Substitutions in a minibinder against 3-isopropylmalate dehydratase

The target is the small subunit of Staphylococcus aureus 3-isopropylmalate dehydratase, an enzyme of leucine biosynthesis. The site combines hydrophobic strand surfaces with neighbouring helices and loops, and the 70-residue binder meets it with two helices and a short strand.

Target sequence: MAAIKPITTYKGKIVPLFNDNIDTDQIIPKVHLKRISKSGFGPFAFDEWRYLPDGSDNPDFNPNKPQYKGASILITGDNFGCGSSREHAAWALKDYGFHIIIAGSFSDIFYMNCTKNAMLPIVLEKSAREHLAQYVEIEVDYQIKLCHHQTRVSILKLMKLGRINL

Starting binder: DDDDDDGDDEFLMTAFEIMIAEYRARRRRRGGDDDDDGDASVVLNPRQVKIVDKFFDKFFASVREDEENQ

Folding the sequences together gives this model.
């Protein structure tokens, strides 16, 4: 029997943040880049949007809202991770808890920084991202099929399910 | 060839884009959201399979680590 890698799936909660051109300064402010460690950047992710001036959570920032708490899938706009090529942005997002980022496009350097840090960047058109954003959770499947002298990879059966939180 | 890691990262980006494009094309042919058993996939050589497999091994290891902490 040829070796067949089993279907593997990831199911996670989503949070929408539909701003375009979210840059690396917005993801991880420059003031926090003096840290030596690659870990511990999570509290600094989206610092200026995430926190009110008194340091408390900004209730208008979607990731702070109760319905999005614990989200591991970020659904966002176009040109995500633009600006400087700082890998700290990927570190911050991963430490915050994100495993998957679904955007309309990414800067190339940020895309590669995601894959270097075991994060899955997915490019989808706006209508698909708006559709997915209606769900509480979505499932991402990938499959590697070994067929007679060829190997096939199928990553994106994204739309198989989810709960609608309306 | 001056950097194998940069080559793997560029390949991952290209492979993921092709897989997404094939998924979109198959979805359009069927007219909507659907569960599909078809061949919407990319044919990879052994080196390319290794690169993709290595990425997903790390991805799911990261996921399992987070689940153990919950």
């Amino acid at each position: 029997m040829a070796a067949i890698k089993p279907i593997t799936t990831y199911k996670g909660k989503i949070v929408p943040l539909f701003n375009d051109n979210i840059d690396t300064d917005q993801i991880i402010p420059k003031v926090h880049l003096k840290r030596i460690s690659k870990s511990g950047f999570g509290p600094f992710a989206f610092d200026e949007w995430r926190y009110l001036p008194d340091g408390s959570d900004n209730p208008d920032f979607n990731p702070n809202k109760p319905q999005y708490k614990g989200a591991s899938i970020l659904i966002t706009g176009d040109n995500f991770g633009c600006g400087s090529s700082r890998e700290h942005a990927a570190w911050a997002l991963k430490d915050y808890g994100f495993h998957i980022i679904i955007a309309g496009s990414f800067s190339d350097i940020f895309y590669m920084n995601c894959t270097k840090n075991a994060m899955l960047p997915i490019v989808l058109e706006k209508s698909a991202r708006e559709h997915l954003a209606q769900y509480v959770e979505i499932e991402v499947d990938y499959q590697i099929k070994l067929c007679h002298h060829q190997t096939r990879v199928s990553i994106l059966k994204l739309m198989k399910l989810g709960r609608i939180n309306l | 060839d001056d950097d194998d890691d940069d080559g793997d990262d560029e390949f991952l980006m290209t492979a993921f884009e092709i897989m997404i494009a094939e998924y979109r094309a198959r979805r359009r042919r069927r007219g909507g959201d659907d569960d599909d058993d078809g061949d919407a996939s990319v044919v990879l050589n052994p080196r390319q399979v290794k690169i993709v497999d290595k990425f997903f091994d790390k991805f799911f290891a990261s996921v399992r680590e987070d689940e153990e902490n919950q």

All structures and binding outcomes here come from computation, with nothing measured. Each mutant is compared with the parent sequence, meaning the best design so far. Substituted residues always belong to the binder, and the partners they touch to the target.

1. Gly38Gln + Phe59Met. Gly38 is in a loop with no steady partner, while Phe59, on helix 2, packs against Tyr10, His99, Ile100 and Leu120. The mutant underperforms in silico and has no reliable pose. Flexible methionine may fill this patch less well than a flat ring, though the loop change could contribute.

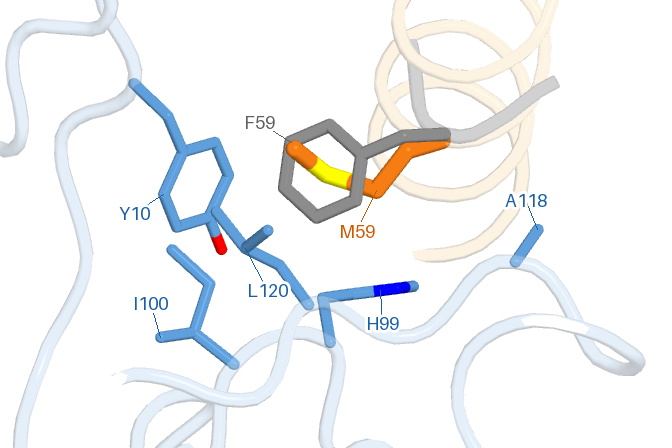
Phe59Met near target Tyr10, His99, Ile100 and Leu120, with the old side chain gray, the new one orange and target residues blue. These views use one predicted model apiece and draw its polar contacts as dashes; the text counts only contacts that most of the models share.

2. Arg24His + Ala40Lys. Arg24 on helix 1 grazes Val123, and Ala40 on the strand grazes Ser154. The mutant performs about level with the parent sequence, which stays. His24 finds no steady partner and Lys40 remains marginal, suggesting neither side chain matters much in this pose.

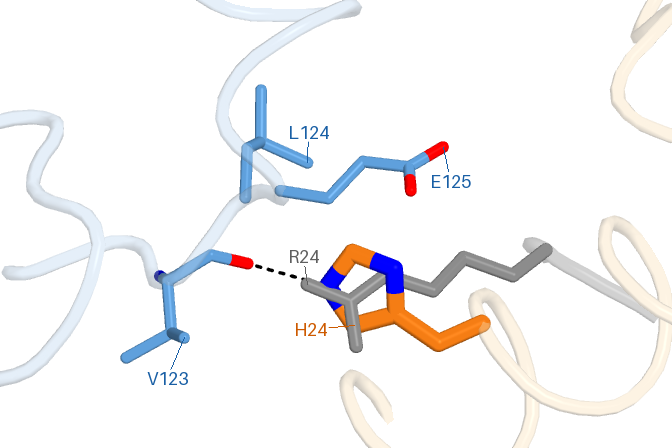
Arg24His beside target Val123, Leu124 and Glu125.

3. Val43Leu + Val49His + Phe60Thr. Strand residue Val43 touches Gln150; on helix 2, Val49 touches Thr151 and Phe60 covers Thr8, Thr9 and Tyr10. Predicted performance is essentially unchanged, so none is kept. Leu43 adds Arg152, His49 retains Thr151, and Thr60 packs on Ile7 and hydrogen-bonds to Tyr142. These gains may offset the missing ring.

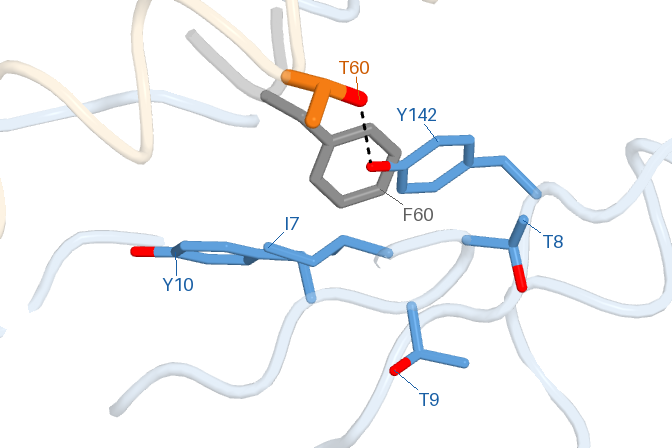
Phe60Thr with target Ile7, Thr8, Thr9, Tyr10 and Tyr142.

4. Asp36Asn + Phe56Gln. Loop residue Asp36 has no steady contact, whereas Phe56 on helix 2 sits against Leu120, Tyr142 and Ile155. This pair underperforms in silico, with no dependable pose. The likelier cause is placing a polar amide against hydrophobic side chains.

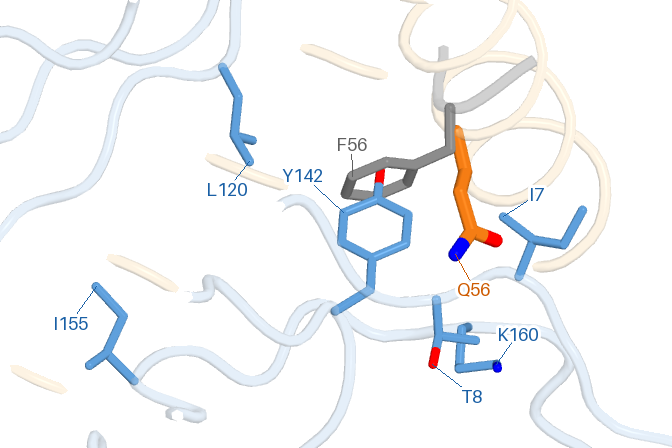
Phe56Gln near target Leu120, Tyr142 and Ile155.

5. Asp9Leu + Asp53Glu. Asp9 on helix 1 packs against Lys116, and Asp53 on helix 2 forms a salt bridge with Lys5. The mutant outperforms in silico and becomes the parent sequence. Leu9 reaches Met112 and Thr115 as well as Lys116, while Glu53 keeps the bridge. Added hydrophobic packing plausibly helps, but the pose also shifts, costing binder Val42 its backbone hydrogen bond to target Val153.

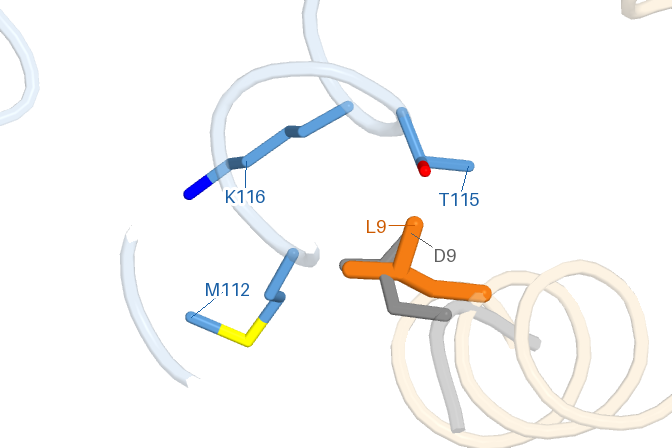
Asp9Leu against target Met112, Thr115 and Lys116.

6. Asp34Tyr + Val63Phe. Asp34 in the loop touches His131, and Val63 on helix 2 rests on Tyr10 and His99. The mutant underperforms by a wide margin in silico, and its placement is uncertain. A ring may be too bulky where valine fits, or the loop may need its aspartate.

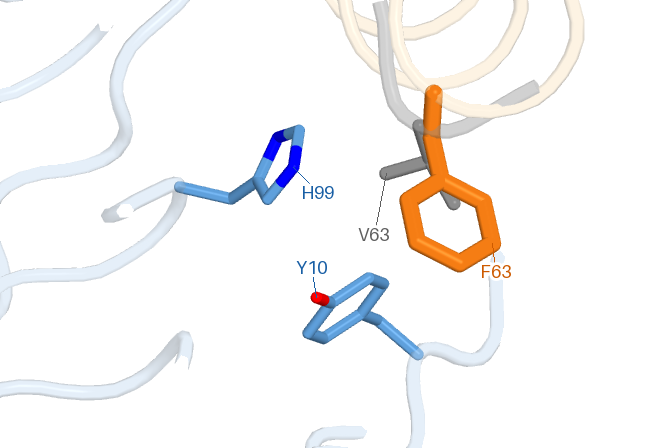
Val63Phe beside target Tyr10 and His99.

7. Leu12Gln + Asp34Leu + Val43Asn. Leu12 on helix 1 packs against Thr115, Asp34 touches His131, and Val43 now only skims Val153, Ser154 and Ile155. In silico the combination underperforms, giving no trustworthy pose. Losing Asp34 is shared with the previous mutant, but making two hydrophobic residues polar is just as plausible a cause.

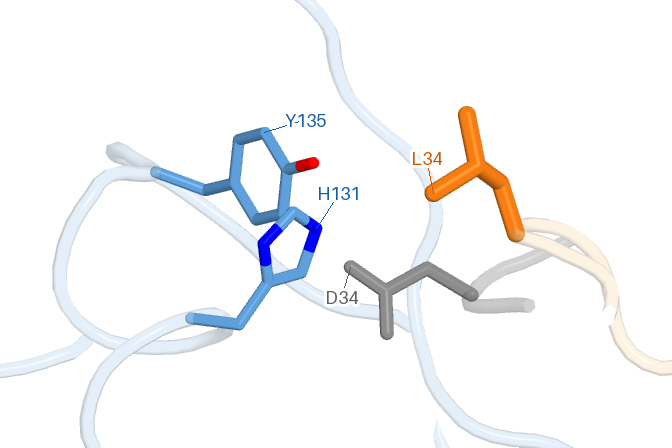
Asp34Leu near target His131 and Tyr135, overlaid on the parent's pose.

8. Ala40Met + Ser62Glu. Ala40 brushes Leu156, Lys157 and Leu158, and Ser62 on helix 2 brushes Lys94 and His99. The mutant underperforms in silico. Yet Met40 packs on Leu156 and makes a backbone hydrogen bond with Ile155, and Glu62 forms a salt bridge with Lys94. The pose shifts and binder Leu12 leaves target Thr115, but the contacts do not clearly explain the decline.

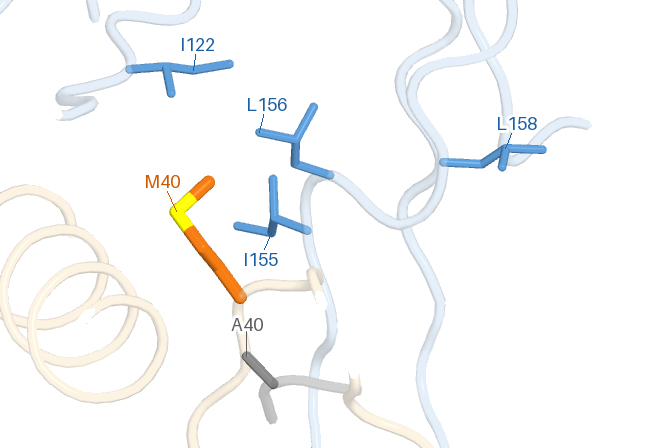
Ala40Met with target Ile155, Leu156 and Leu158.

9. Val43Phe + Phe59Gln. Val43 lightly contacts the target strand around Ser154, while Phe59 packs on Tyr10, His99 and Ile100. The result underperforms heavily in silico, and no convincing pose emerges. As with methionine earlier, losing the ring at 59 is the main suspect, here compounded by polarity, although Phe43 may share the blame.

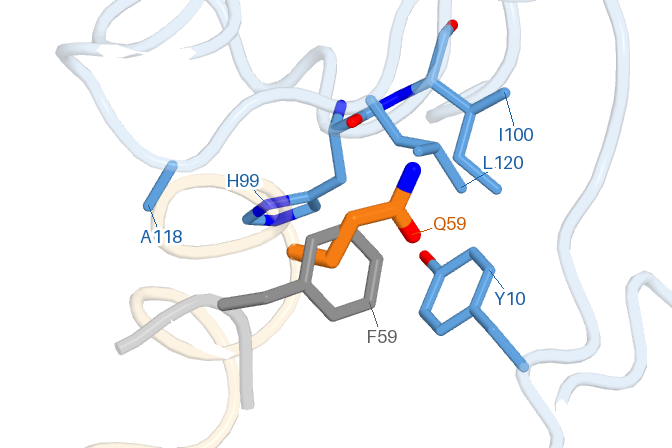
Phe59Gln near target Tyr10, His99 and Ile100, overlaid on the parent's pose.

10. Val52Gly + Phe55Tyr. Both are on helix 2, where Val52 grazes Ile144 and Leu156, and Phe55 packs on Thr115, Ala118 and Leu120. In silico this mutant underperforms severely, without a reliable pose. Glycine tends to destabilize helices, and tyrosine's hydroxyl may be costly to bury; either could be responsible.

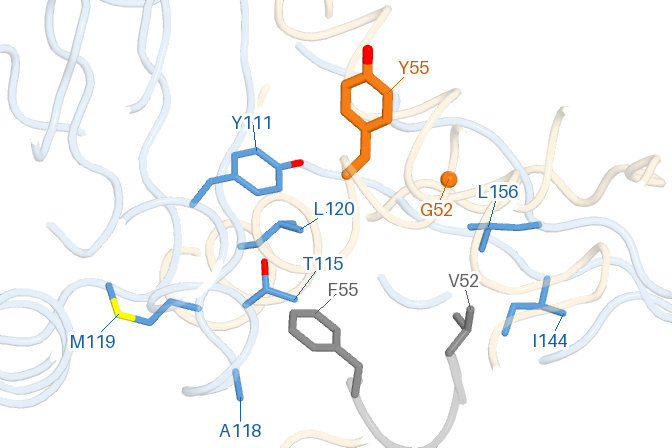
Phe55Tyr and Val52Gly near target Thr115, Ala118, Leu120, Ile144 and Leu156, overlaid on the parent's pose.

11. Ile20Met + Asp39Glu. Ile20 on helix 1 touches Met159; loop residue Asp39 forms a salt bridge with Lys145 and packs on Lys157. The pair outperforms in silico and is carried forward. Met20 lies against Ile122, Leu124 and Leu158, and binder Arg24 gains a hydrogen bond to the target's Val123 backbone. Since Glu39 has no steady contact, methionine's longer, unbranched reach into this hydrophobic cluster seems the better explanation.

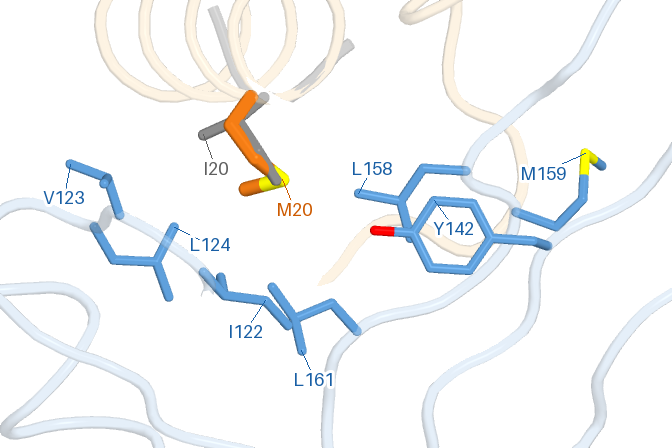
Ile20Met among target Ile122, Leu124, Leu158 and Met159.

12. Met19Val + Arg24Asp + Val49Ala. Met19 on helix 1 packs on Tyr142 and Leu156, Arg24 contacts Val123 and Leu124, and Val49 grazes Ile144 and Ser154. This mutant outperforms in silico, becoming the parent sequence. In a shifted pose, Val19 meets Ile155 and Ala49 meets Thr151. Asp24 packs on Leu124 and hydrogen-bonds to the Glu125 backbone, despite their like charges. Smaller side chains may let the binder settle differently, but no single substitution can be credited.

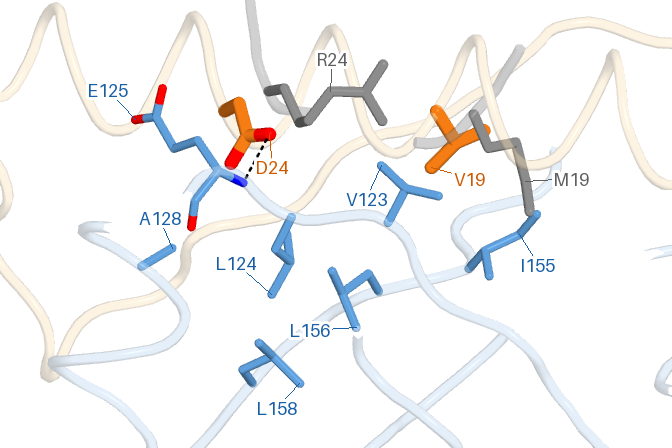
Arg24Asp and Met19Val with target Val123, Leu124, Glu125 and Ile155.

13. Val43Pro + Phe59Trp. Val43 is back on Gln150, and Phe59 covers Tyr10, His99, Ile100 and Leu120. The mutant underperforms in silico. Trp59 adds Ala118, Met119 and a hydrogen bond to the His99 backbone, but Pro43 makes only glancing contact, and binder Phe16 loses target Tyr111 and Ile155. Proline may distort the strand, or the larger ring may displace the binder.

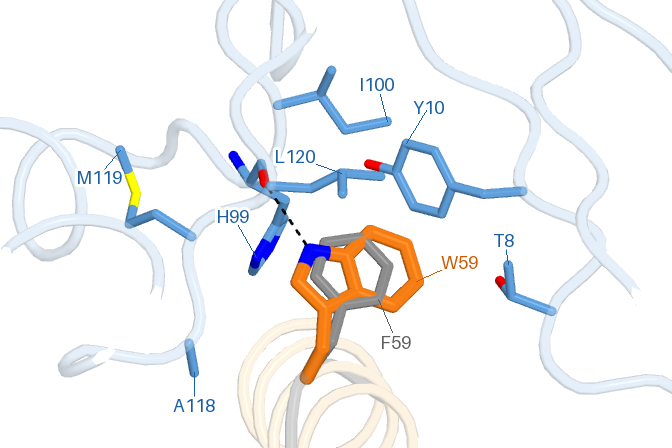
Phe59Trp with target Tyr10, His99, Ile100, Ala118, Met119 and Leu120.

14. Glu39Thr + Val43Tyr. Glu39 only brushes Ser154, and Val43 touches Gln150. In silico, the mutant underperforms the parent sequence. Thr39 packs on Ile155 and Tyr43 on Val153, while binder Phe16 loses target Ile155. The new contacts may come at the helix's expense, though the cause is unclear.

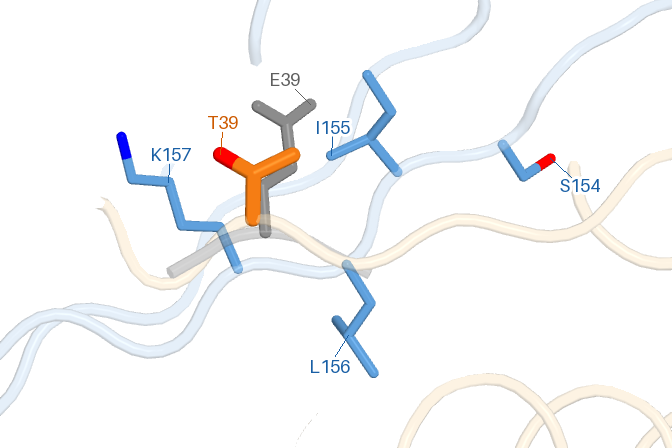
Glu39Thr beside target Ser154, Ile155, Leu156 and Lys157.

15. Met13Lys + Gly38Ile. Met13 on helix 1 packs against Asp108 and Tyr111, and Gly38 skims Leu156 and Lys157. The mutant outperforms in silico, and both substitutions are kept. Lys13 preserves that packing and adds a salt bridge to Asp108, while Ile38 merely grazes Leu158 and Met159. Lysine's long aliphatic stem and charged tip probably suit this spot, although the pose also shifts, bringing binder Phe16 onto target Tyr142 and Leu156.

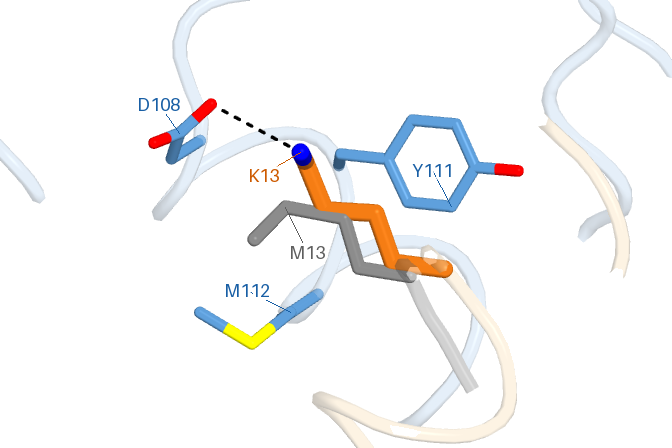
Met13Lys against target Asp108, Tyr111 and Met112.

16. Ala40Leu + Val42Ile + Glu53Lys. Ala40 and Val42 make backbone hydrogen bonds with Leu158 and Leu156 respectively, and Glu53 touches Ile144. The combination underperforms in silico. Lys53 keeps its contact, but Leu40 now pairs with Ile155 and Leu156, and Ile42 with Val153. Binder Lys13 also loses its packing on target Asp108. Bulkier side chains may push the strand into a less favorable register.

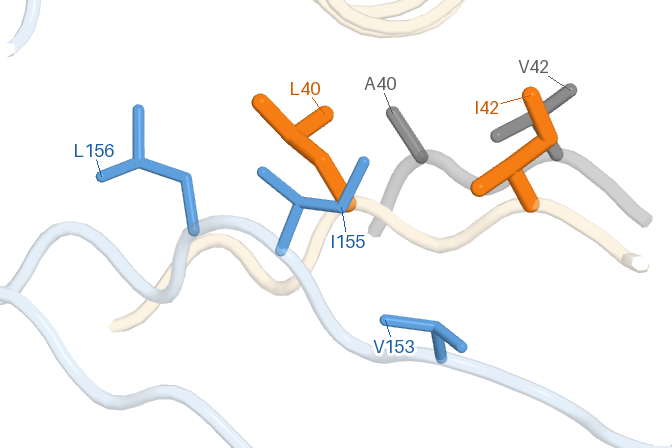
Ala40Leu and Val42Ile along target Val153, Ile155 and Leu156.

The best design overall is mutant 15, which far outperforms the start in silico and has a confidently predicted interface. It carries Asp9Leu + Met13Lys + Met19Val + Ile20Met + Arg24Asp + Gly38Ile + Asp39Glu + Val49Ala + Asp53Glu.

Final binder: DDDDDDGDLEFLKTAFEIVMAEYDARRRRRGGDDDDDIEASVVLNPRQAKIVEKFFDKFFASVREDEENQ

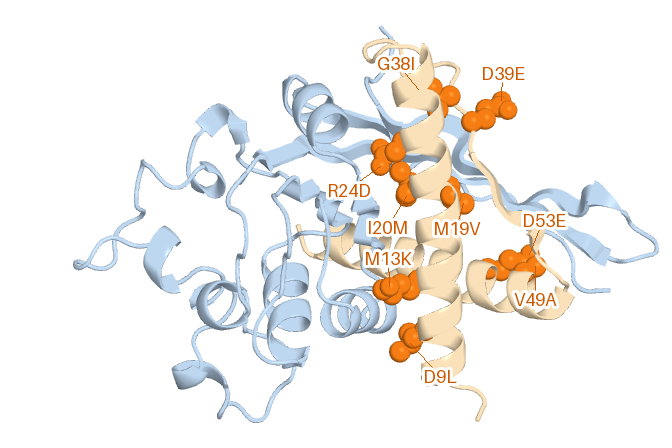
The final complex, with the target pale blue, the binder pale orange and side chains that differ from the start as orange spheres.

The predictions favor hydrophobic packing from both binder helices. On helix 2, that means phenylalanine at 55, 56 and 59, facing the target surface around Leu120, Tyr142 and Tyr10, with valine at 52 and 63; position 60 appears more tolerant. On helix 1, they favor Leu9 against target Met112, Lys13 beside Asp108, Phe16 and Val19 against Tyr142 and Leu156, and Met20 against Ile122, Leu124 and Leu158. The binder strand does best with compact Ala40 and Val42, pairing with the backbone of target Leu158 and Leu156.

The predictions disfavor polar replacements for Phe55, Phe56 or Phe59, glycine within helix 2, an aromatic at 63, proline or aromatics at 43, and bulky hydrophobics at 40. Each was tested alongside other substitutions, so these cautions are inferences. Extra contacts that shift the pose do not guarantee better predicted binding.